The target was a PRC-barrel domain protein from Phyllobacteriaceae, and the binder was a nanobody whose sequence was changed step by step. Both were numbered sequentially along the chains shown.

Target sequence: MLKLKHSAFLAAALASSTAFAQGAWTKLEDNVQVPAIGATVDQVEDLDVHNASGTKIGEVDDVLGTDASTPSALVVEFEQGGAYPKEEIVVPLDQFTWENNRLTLNVDAEGVSAMEIWND

Starting nanobody: QVQLVESGGGLVQAGGSLRLSCAVSGRTFSPSAMGWFRQAPGKEREFVATIGWSFGLSLYADSVKGRFTISRDTAKNMVFLQMNSLKIEDTALYYCAVILVIPLGGTPRPEDVDYWGQGTQVTVSS

Structure prediction before any mutation:
């Protein structure tokens, strides 16, 4: 892959690349806008997360951006006892839809288990 | 059947103002967002503004920020677009839009819209 070829020269720094992903996120302030829902960060935090069948599977704990004003991901805490991870997970915004006052996660538990763990 | 009826278009001089209205009828439902798109001759339909139905937060295209204001009346299923400081490049057919399912990653696109109005013409003259 093209990125792997460039990463091959950066591969001398192989051991450190995973820490880079965690340092890319900023917790957004409560008054920042989440335009897709038409809501502020404060309103999006604590929203319930549902699966495609409409079952509640967790809730939003935080909204993250790649800068201070641009929402890019949600931190989700899943209900325990199901198939989802016990850790808080960084889930990209494009994995969600908003419909009928409900936030739906469109990826299954296997897909979520491959996503970044949120360590505050 | 769902119908969207726009009104308030017309001819206005640059620097002037217009207020568009859109009413939804024919079905009882709760949209996730309503908004406005526009299409100038020879161009693709483009996003202008949306307002979230549950929380009321507005999103604007960069080209209209500070000049246009979207608002809603959820009890009447209406959305409004106040257009101030109009420019010649605002000339377009303006479409009311209803969005039932909002994908969260990005700005609303025409393909995200579930119902369109027939459009109301806004013409800005010099």
């Amino acid at each position: 892959m093209l990125k792997l070829k460039h990463s091959a020269f950066l591969a001398a720094a192989l051991a450190s690349s995973t820490a880079f992903a965690q340092g890319a996120w900023t917790k957004l302030e409560d008054n920042v806008q989440v335009p897709a829902i038409g809501a502020t960060v404060d309103q999006v935090e604590d929203l319930d997360v549902h699966n495609a069948s409409g079952t509640k599977i967790g809730e939003v704990d935080d909204v993250l951006g790649t800068d201070a004003s641009t929402p890019s991901a949600l931190v989700v805490e899943f209900e325990q006892g199901g198939a989802y991870p016990k850790e808080e997970i960084v889930v990209p915004l494009d994995q969600f839809t908003w419909e009928n006052n409900r936030l739906t996660l469109n990826v299954d538990a296997e897909g979520v288990s491959a996503m970044e763990i949120w360590n505050d | 059947q769902v119908q969207l009826v726009e009104s308030g278009g017309g001819l206005v001089q640059a620097g002037g103002s217009l207020r568009l209205s859109c009413a939804v009828s024919g079905r009882t439902f709760s949209p996730s967002a309503m908004g406005w798109f526009r299409q100038a001759p020879g161009k693709e339909r483009e996003f202008v503004a949306t307002i979230g139905w549950s929380f009321g937060l507005s999103l604007y295209a960069d080209s209209v920020k500070g000049r246009f204001t979207i608002s809603r009346d959820t009890a009447k299923n209406m959305v409004f677009l106040q257009m101030n400081s109009l420019k010649i490049e605002d000339t377009a057919l303006y479409y009311c839009a209803v969005i039932l399912v909002i994908p969260l990653g990005g700005t609303p696109r025409p393909e995200d819209v579930d119902y369109w109005g027939q459009g109301t013409q806004v013409t800005v003259s010099s």

The site on the target combined two stretches, residues Gln33 to Gly38 with nearby Ala39, Gln43 and Leu47, and residues Leu93 to Leu103. It was largely nonpolar, with Ile37, Phe96 and Trp98 prominent, and had a polar edge at Asn100 and Asn101. In the starting model, binder Phe55, Leu57 and Leu59 in CDR2 and Val101, Ile102 and Leu104 in CDR3 covered the nonpolar surface. The side chains of binder Ser32 and Ser54 hydrogen-bonded to the Trp98 backbone and to Asn101. The backbones of binder residues 57, 102 and 104 paired with those of target Gly38, Trp98 and Phe96. All structures and binding outcomes here were computed from predictions; none was measured. Each variant was compared with the baseline, meaning the best design up to that point.

The first variant combined serine 54 to isoleucine in CDR2 with isoleucine 102 to valine in CDR3. Annotation for the pair: predicted affinity-reducing, so the baseline was unchanged. Ser54 had hydrogen-bonded to target Asn101, and Ile102 had packed against Ala36 and Trp98. The new model was too uncertain for its contacts to be read. Isoleucine cannot replace serine's side-chain hydrogen bond, and valine is smaller than isoleucine, so either change may have contributed; the pair does not separate them.

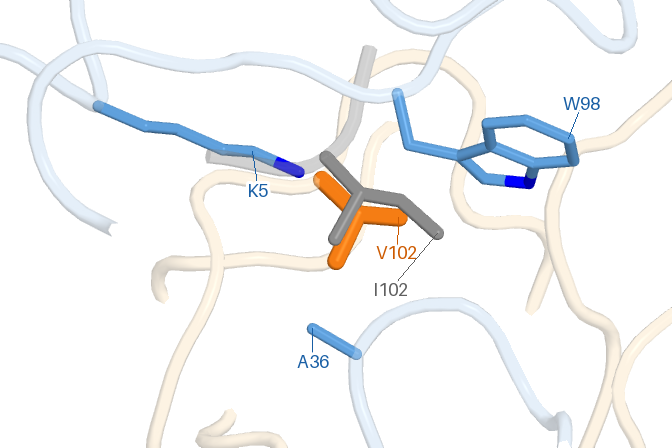
Isoleucine 102 to valine near target Lys5, Ala36 and Trp98, with the old side chain in gray, the new one in orange and target residues in blue. These views use one predicted model apiece and draw its polar contacts as dashes; a bond that most other predictions lack is treated as absent in the text.

The next variant carried proline 110 to glutamate, late in CDR3. The replacement appeared beneficial to predicted binding, and Glu110 entered the baseline. Neither the proline nor the glutamate held a steady contact with the target, so the contacts do not explain the gain.

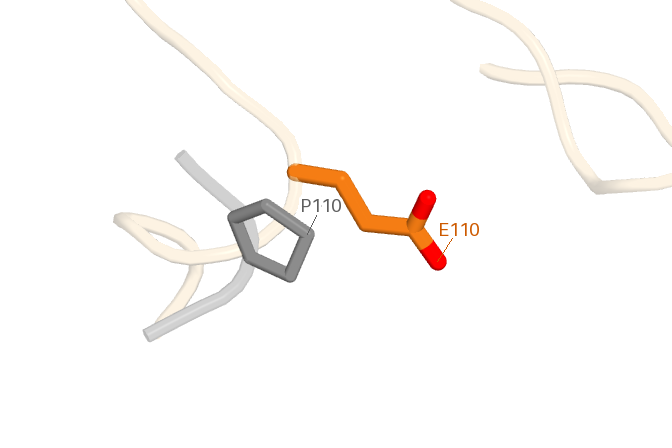
Proline 110 to glutamate, with no target residue close enough to be drawn.

Leucine 57 to threonine followed in CDR2. Introduced into the binder, it gave a predicted affinity that was compromised, and Leu57 was retained. Threonine still packed on target Gln33, Gly38 and Ala39, kept the backbone pairing with Gly38 and even added a side-chain hydrogen bond to the Gly38 backbone. The listed contacts therefore do not account for the loss.

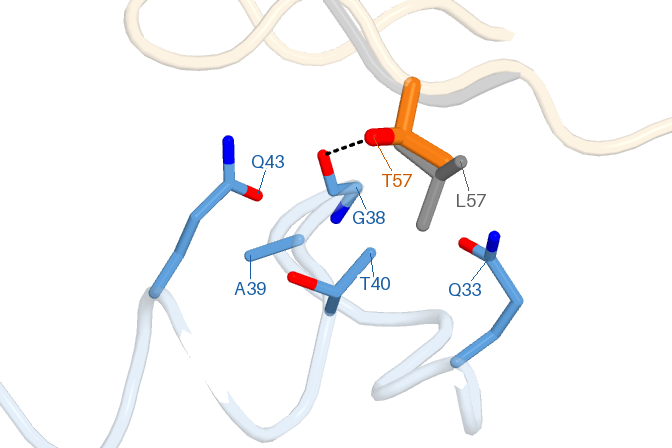
Leucine 57 to threonine near target Gln33, Gly38, Ala39, Thr40 and Gln43, with the old binder laid onto the new pose.

At the neighboring CDR2 contact, the replacement was phenylalanine 55 to threonine. Scoring against the target placed it far below the baseline in predicted affinity, and it was dropped. Phe55 had packed across Ile37, Ala39, Gln43 and Trp98 of the target, whereas the threonine model gave no reliable placement. Threonine is small and lacks an aromatic ring, which probably left this surface poorly covered.

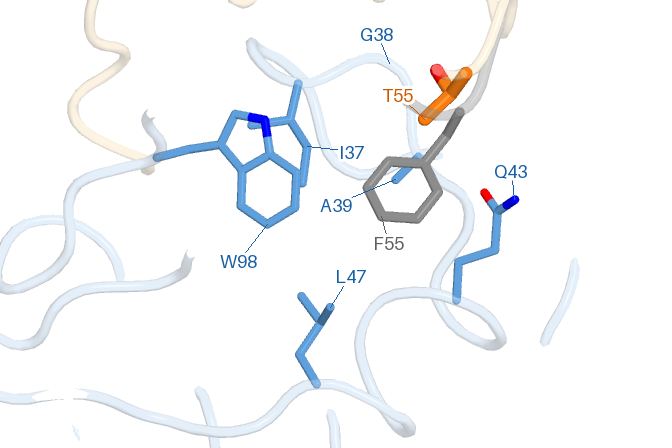
Phenylalanine 55 to threonine near target Ile37, Gly38, Ala39, Gln43, Leu47 and Trp98.

The same position was then changed from phenylalanine 55 to leucine. Annotation for this replacement: strongly affinity-reducing by prediction, and Phe55 stayed in the baseline. Again the contacts of the new side chain could not be assigned with confidence. Leucine is nonpolar but not aromatic, suggesting that greasiness alone was not enough beside Trp98 and its neighbors.

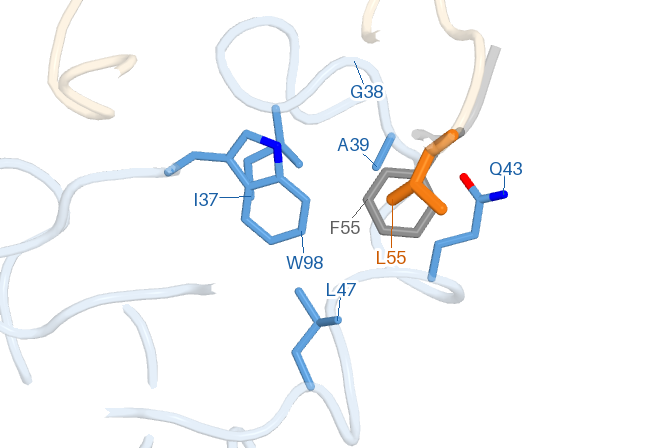
Phenylalanine 55 to leucine near target Ile37, Gly38, Ala39, Gln43, Leu47 and Trp98.

In CDR3, proline 103 was replaced by serine. The change appeared beneficial to predicted binding, and Ser103 joined Glu110 in the baseline. Proline had made only marginal contact with target Ala36, Phe96 and Thr97; serine made similarly slight contact with these and with Asp94. Serine's polarity may suit the added proximity to Asp94, but so small a change in contact explains little.

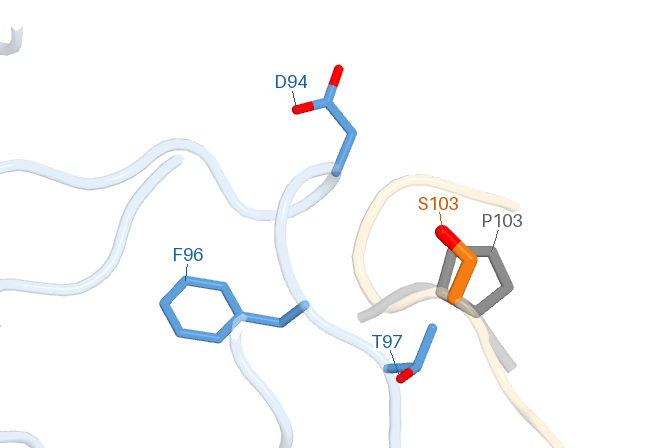
Proline 103 to serine near target Asp94, Phe96 and Thr97.

Serine 54 to leucine was then examined alone. Introduced into the binder, it gave a predicted affinity that was essentially conserved, and the baseline kept serine. The hydrogen bond from Ser54 to target Asn101 gave way to packing on Trp98 and Asn101, while binder Phe55 also reached Leu47. Nonpolar contact probably offset the lost polar one.

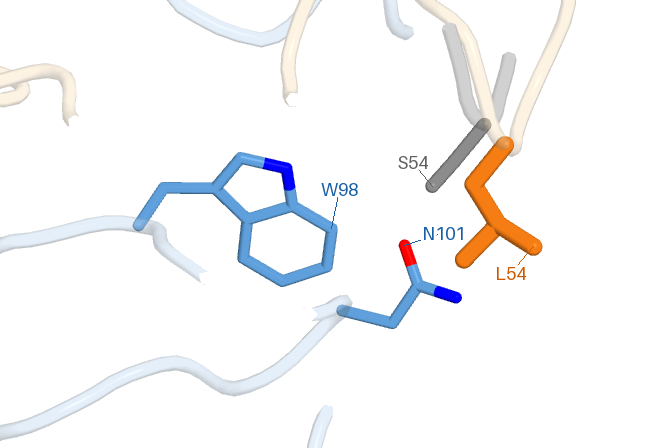
Serine 54 to leucine near target Trp98 and Asn101.

Isoleucine 102 to tyrosine tested a larger side chain in CDR3. Scoring placed this variant far below the baseline in predicted affinity, and it was not kept. Ile102 had packed on target Ala36, Ile37 and Trp98 while its backbone paired with that of Trp98. With tyrosine, no dependable arrangement emerged. Its bulk and polar hydroxyl were probably a poor match for the space isoleucine had filled.

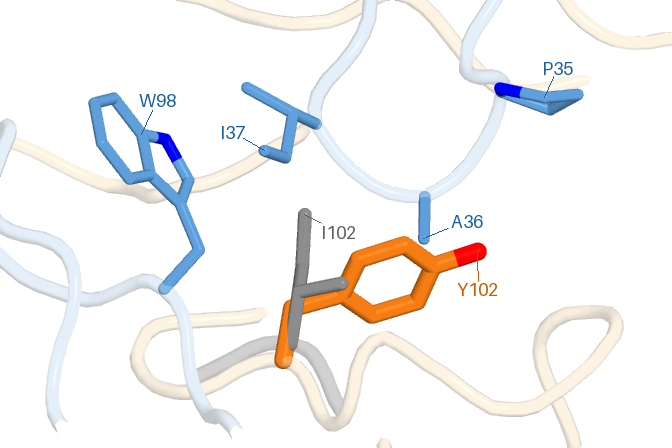
Isoleucine 102 to tyrosine near target Pro35, Ala36, Ile37 and Trp98.

Isoleucine 102 to leucine was a subtler replacement. Annotation for it: predicted affinity-reducing, leaving Ile102 in place. The backbone pairing with target Trp98 survived, but the packing on Ala36, Ile37 and Trp98 was lost. Leucine is as large and as nonpolar as isoleucine, so the difference probably lay in side-chain shape.

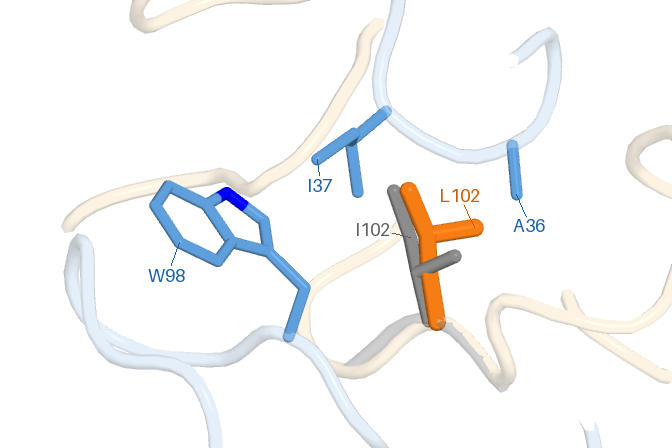
Isoleucine 102 to leucine near target Ala36, Ile37 and Trp98.

Two replacements then came together: leucine 57 to serine and leucine 104 to isoleucine. The combination appeared detrimental to predicted binding, and neither was carried forward. Ser57 kept its backbone pairing with target Gly38 and gained a side-chain hydrogen bond to that residue's backbone, but no longer packed on Gln33. Ile104 kept contact with Leu93 and Phe96 while losing Ile37, Thr97, Trp98, Leu103 and the backbone pairing with Phe96. The larger contact loss was at residue 104, though the pair cannot show which replacement lowered the prediction.

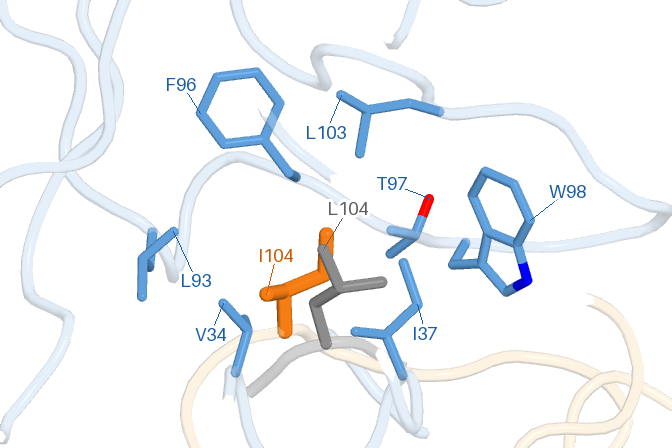
Leucine 104 to isoleucine near target Val34, Ile37, Leu93, Phe96, Thr97, Trp98 and Leu103.

Leucine 57 was next replaced by asparagine. Introduced into the binder, it gave a predicted affinity that was improved, and Asn57 entered the baseline. Asparagine kept the backbone pairing with target Gly38 and added side-chain hydrogen bonds to the Gly38 backbone and to Gln43, in exchange for leucine's packing on Gln33 and Ala39. Elsewhere, Phe55 gained Ile37, while Val101 and Leu104 lost Thr97 and Ile102 lost Ile37. The polar amide probably suited Gln43.

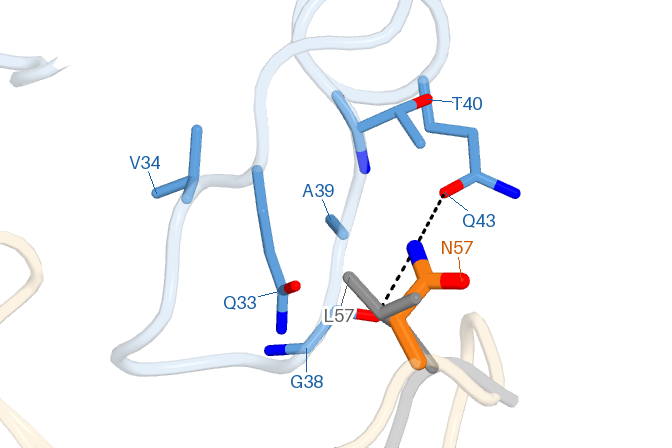
Leucine 57 to asparagine near target Gln33, Val34, Gly38, Ala39, Thr40 and Gln43.

The following variant paired asparagine 57 to glycine with serine 58 to alanine. Scoring placed it above the baseline in predicted affinity, and both replacements were adopted. Gly57 retained only the backbone pairing with target Gly38, losing the side-chain hydrogen bonds, and residue 58 gave up a marginal contact with Gln33. The CDR3 contacts lost in the previous step returned, while Phe55 lost Ile37 and Thr107 lost Pro35. Smaller side chains may have allowed CDR3 to settle better, but the two replacements were not separated.

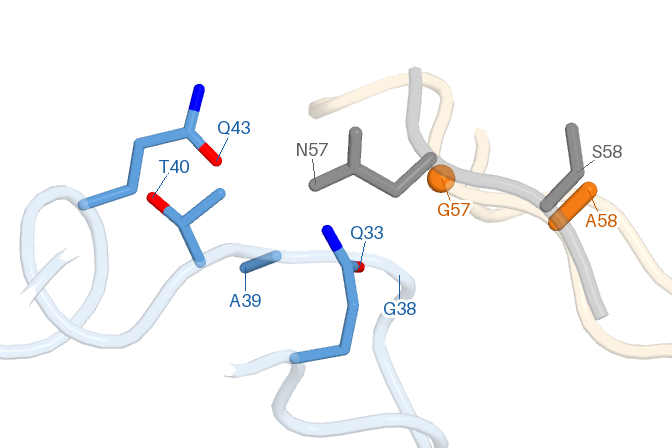
Asparagine 57 to glycine with serine 58 to alanine, near target Gln33, Gly38, Ala39, Thr40 and Gln43.

Phenylalanine 55 to arginine introduced a positive charge. Annotation for this replacement: strongly affinity-reducing by prediction, and the baseline kept phenylalanine. Phe55 had packed on target Ala39, Gln43 and Trp98; the arginine model did not settle into a trustworthy pose. A charged, nonaromatic side chain was probably ill suited to this mainly nonpolar patch.

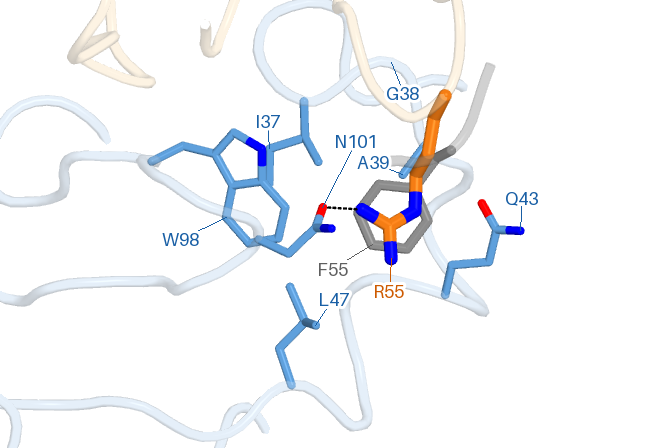
Phenylalanine 55 to arginine near target Ile37, Gly38, Ala39, Gln43, Leu47, Trp98 and Asn101.

Phenylalanine 55 to tyrosine was then combined with isoleucine 102 to leucine. The pair appeared inconsequential for predicted binding, and the baseline was not changed. Tyr55 retained the contacts with target Ala39, Gln43 and Trp98 and added Gly38. Leu102 this time kept both its packing and its backbone pairing. Gly105 also gained a backbone pairing with Pro35, and Pro108 packed on Ala36. Tyrosine preserves the aromatic ring, which probably helped, although the individual effects could have offset each other.

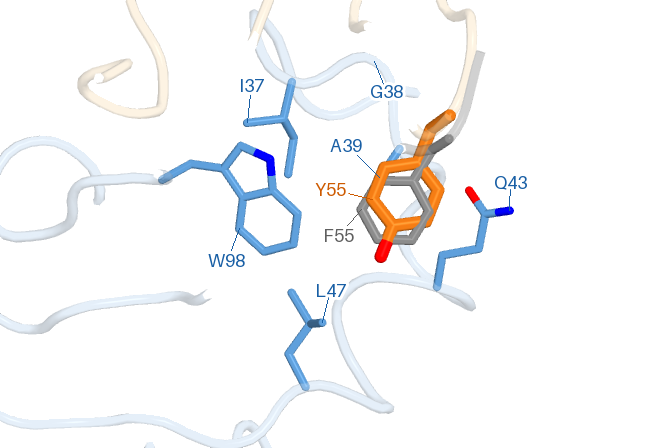
Phenylalanine 55 to tyrosine near target Ile37, Gly38, Ala39, Gln43, Leu47 and Trp98.

Leucine 104 to proline followed in CDR3. Introduced into the binder, it gave a predicted affinity that was severely compromised, and Leu104 remained. Leucine had packed on target Ile37, Leu93, Phe96, Thr97 and Leu103, with backbone pairing to Phe96. Proline lost all of these and packed on Asp94 instead. Its ring makes it poorly suited to backbone pairing, a likely contributor to the loss.

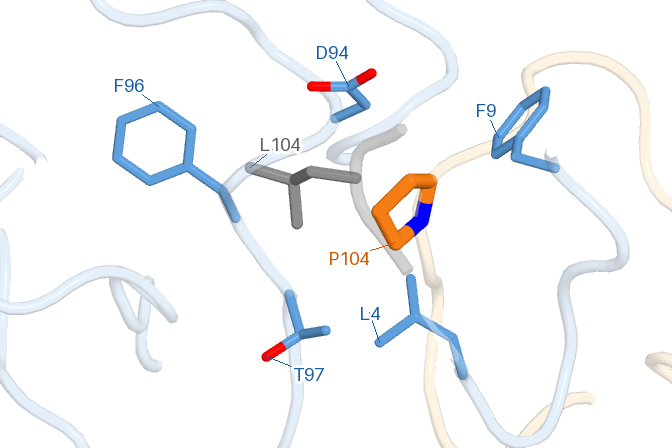
Leucine 104 to proline near target Leu4, Phe9, Asp94, Phe96 and Thr97, with the old binder laid onto the new pose.

Glycine 52 to serine added a small polar side chain in CDR2. Scoring placed it level with the baseline in predicted affinity, and Gly52 was kept. Where glycine had only grazed target Ile37 and Gly38, serine hydrogen-bonded to the Ile37 backbone and packed on Gly38. These added contacts brought no clear predicted gain.

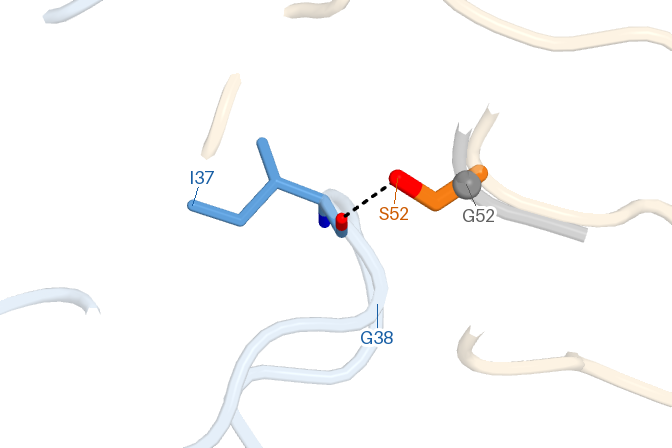
Glycine 52 to serine near target Ile37 and Gly38.

Serine 30 to glutamate in CDR1 was combined with serine 54 to histidine in CDR2. Annotation for the pair: predicted affinity-neutral, and neither entered the baseline. Glu30 exchanged a marginal contact with target Asn100 for a hydrogen bond to Asn101. His54 kept the hydrogen bond to Asn101 and added packing on Trp98 and Asn101. The polar edge accommodated both side chains without a clear predicted advantage.

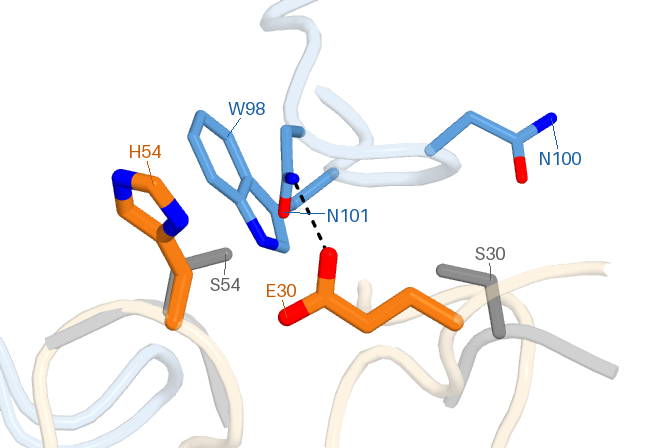
Serine 54 to histidine and serine 30 to glutamate near target Trp98, Asn100 and Asn101.

The best design was therefore the one that introduced Gly57 and Ala58, on top of Ser103 and Glu110. Its predicted affinity was far better than that of the starting nanobody, and its modelled interface was confident.

Best nanobody: QVQLVESGGGLVQAGGSLRLSCAVSGRTFSPSAMGWFRQAPGKEREFVATIGWSFGGALYADSVKGRFTISRDTAKNMVFLQMNSLKIEDTALYYCAVILVISLGGTPREEDVDYWGQGTQVTVSS

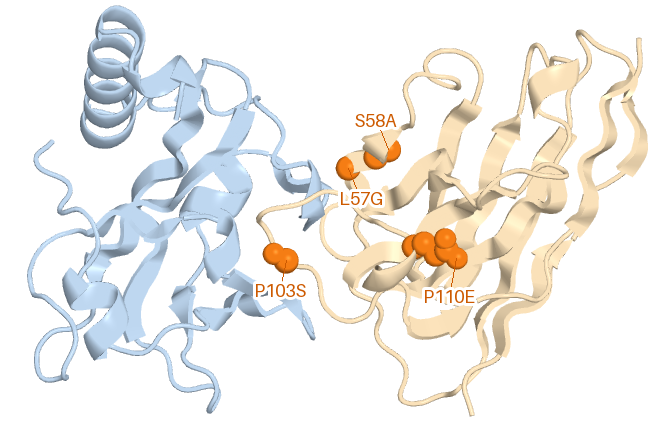
The whole complex of the best design, with the target in pale blue, the binder in pale orange and the side chains that differ from the start as orange spheres.

For this target, the predictions favor an aromatic side chain at binder position 55, against Ala39, Gln43 and Trp98. Phenylalanine served best, and tyrosine was tolerated alongside Leu102; threonine, leucine and arginine are to be avoided. Position 102 favors isoleucine against Ala36, Ile37 and Trp98. Tyrosine was strongly disfavored, and leucine was worse alone but tolerated with Tyr55. Position 104 favors leucine in the nonpolar surface around Phe96 and Leu103. Proline should be avoided there, while the case against isoleucine is less certain because it was tested with Ser57.

At position 57, asparagine improved on leucine, and glycine with Ala58 improved on asparagine. The constant feature was backbone pairing with Gly38, but threonine kept that too and fared worse, so pairing alone is not sufficient. Position 54 tolerated serine, leucine and, beside Glu30, histidine. Ser103 and Glu110 were favored without a clear explanation from their contacts. Ser32, Leu59 and Val101 kept their interface roles but were never varied, so their preferred side chains remain untested. Overall, the predictions favor preserving the aromatic and nonpolar core and its backbone pairings, and not assuming that an added contact means stronger binding.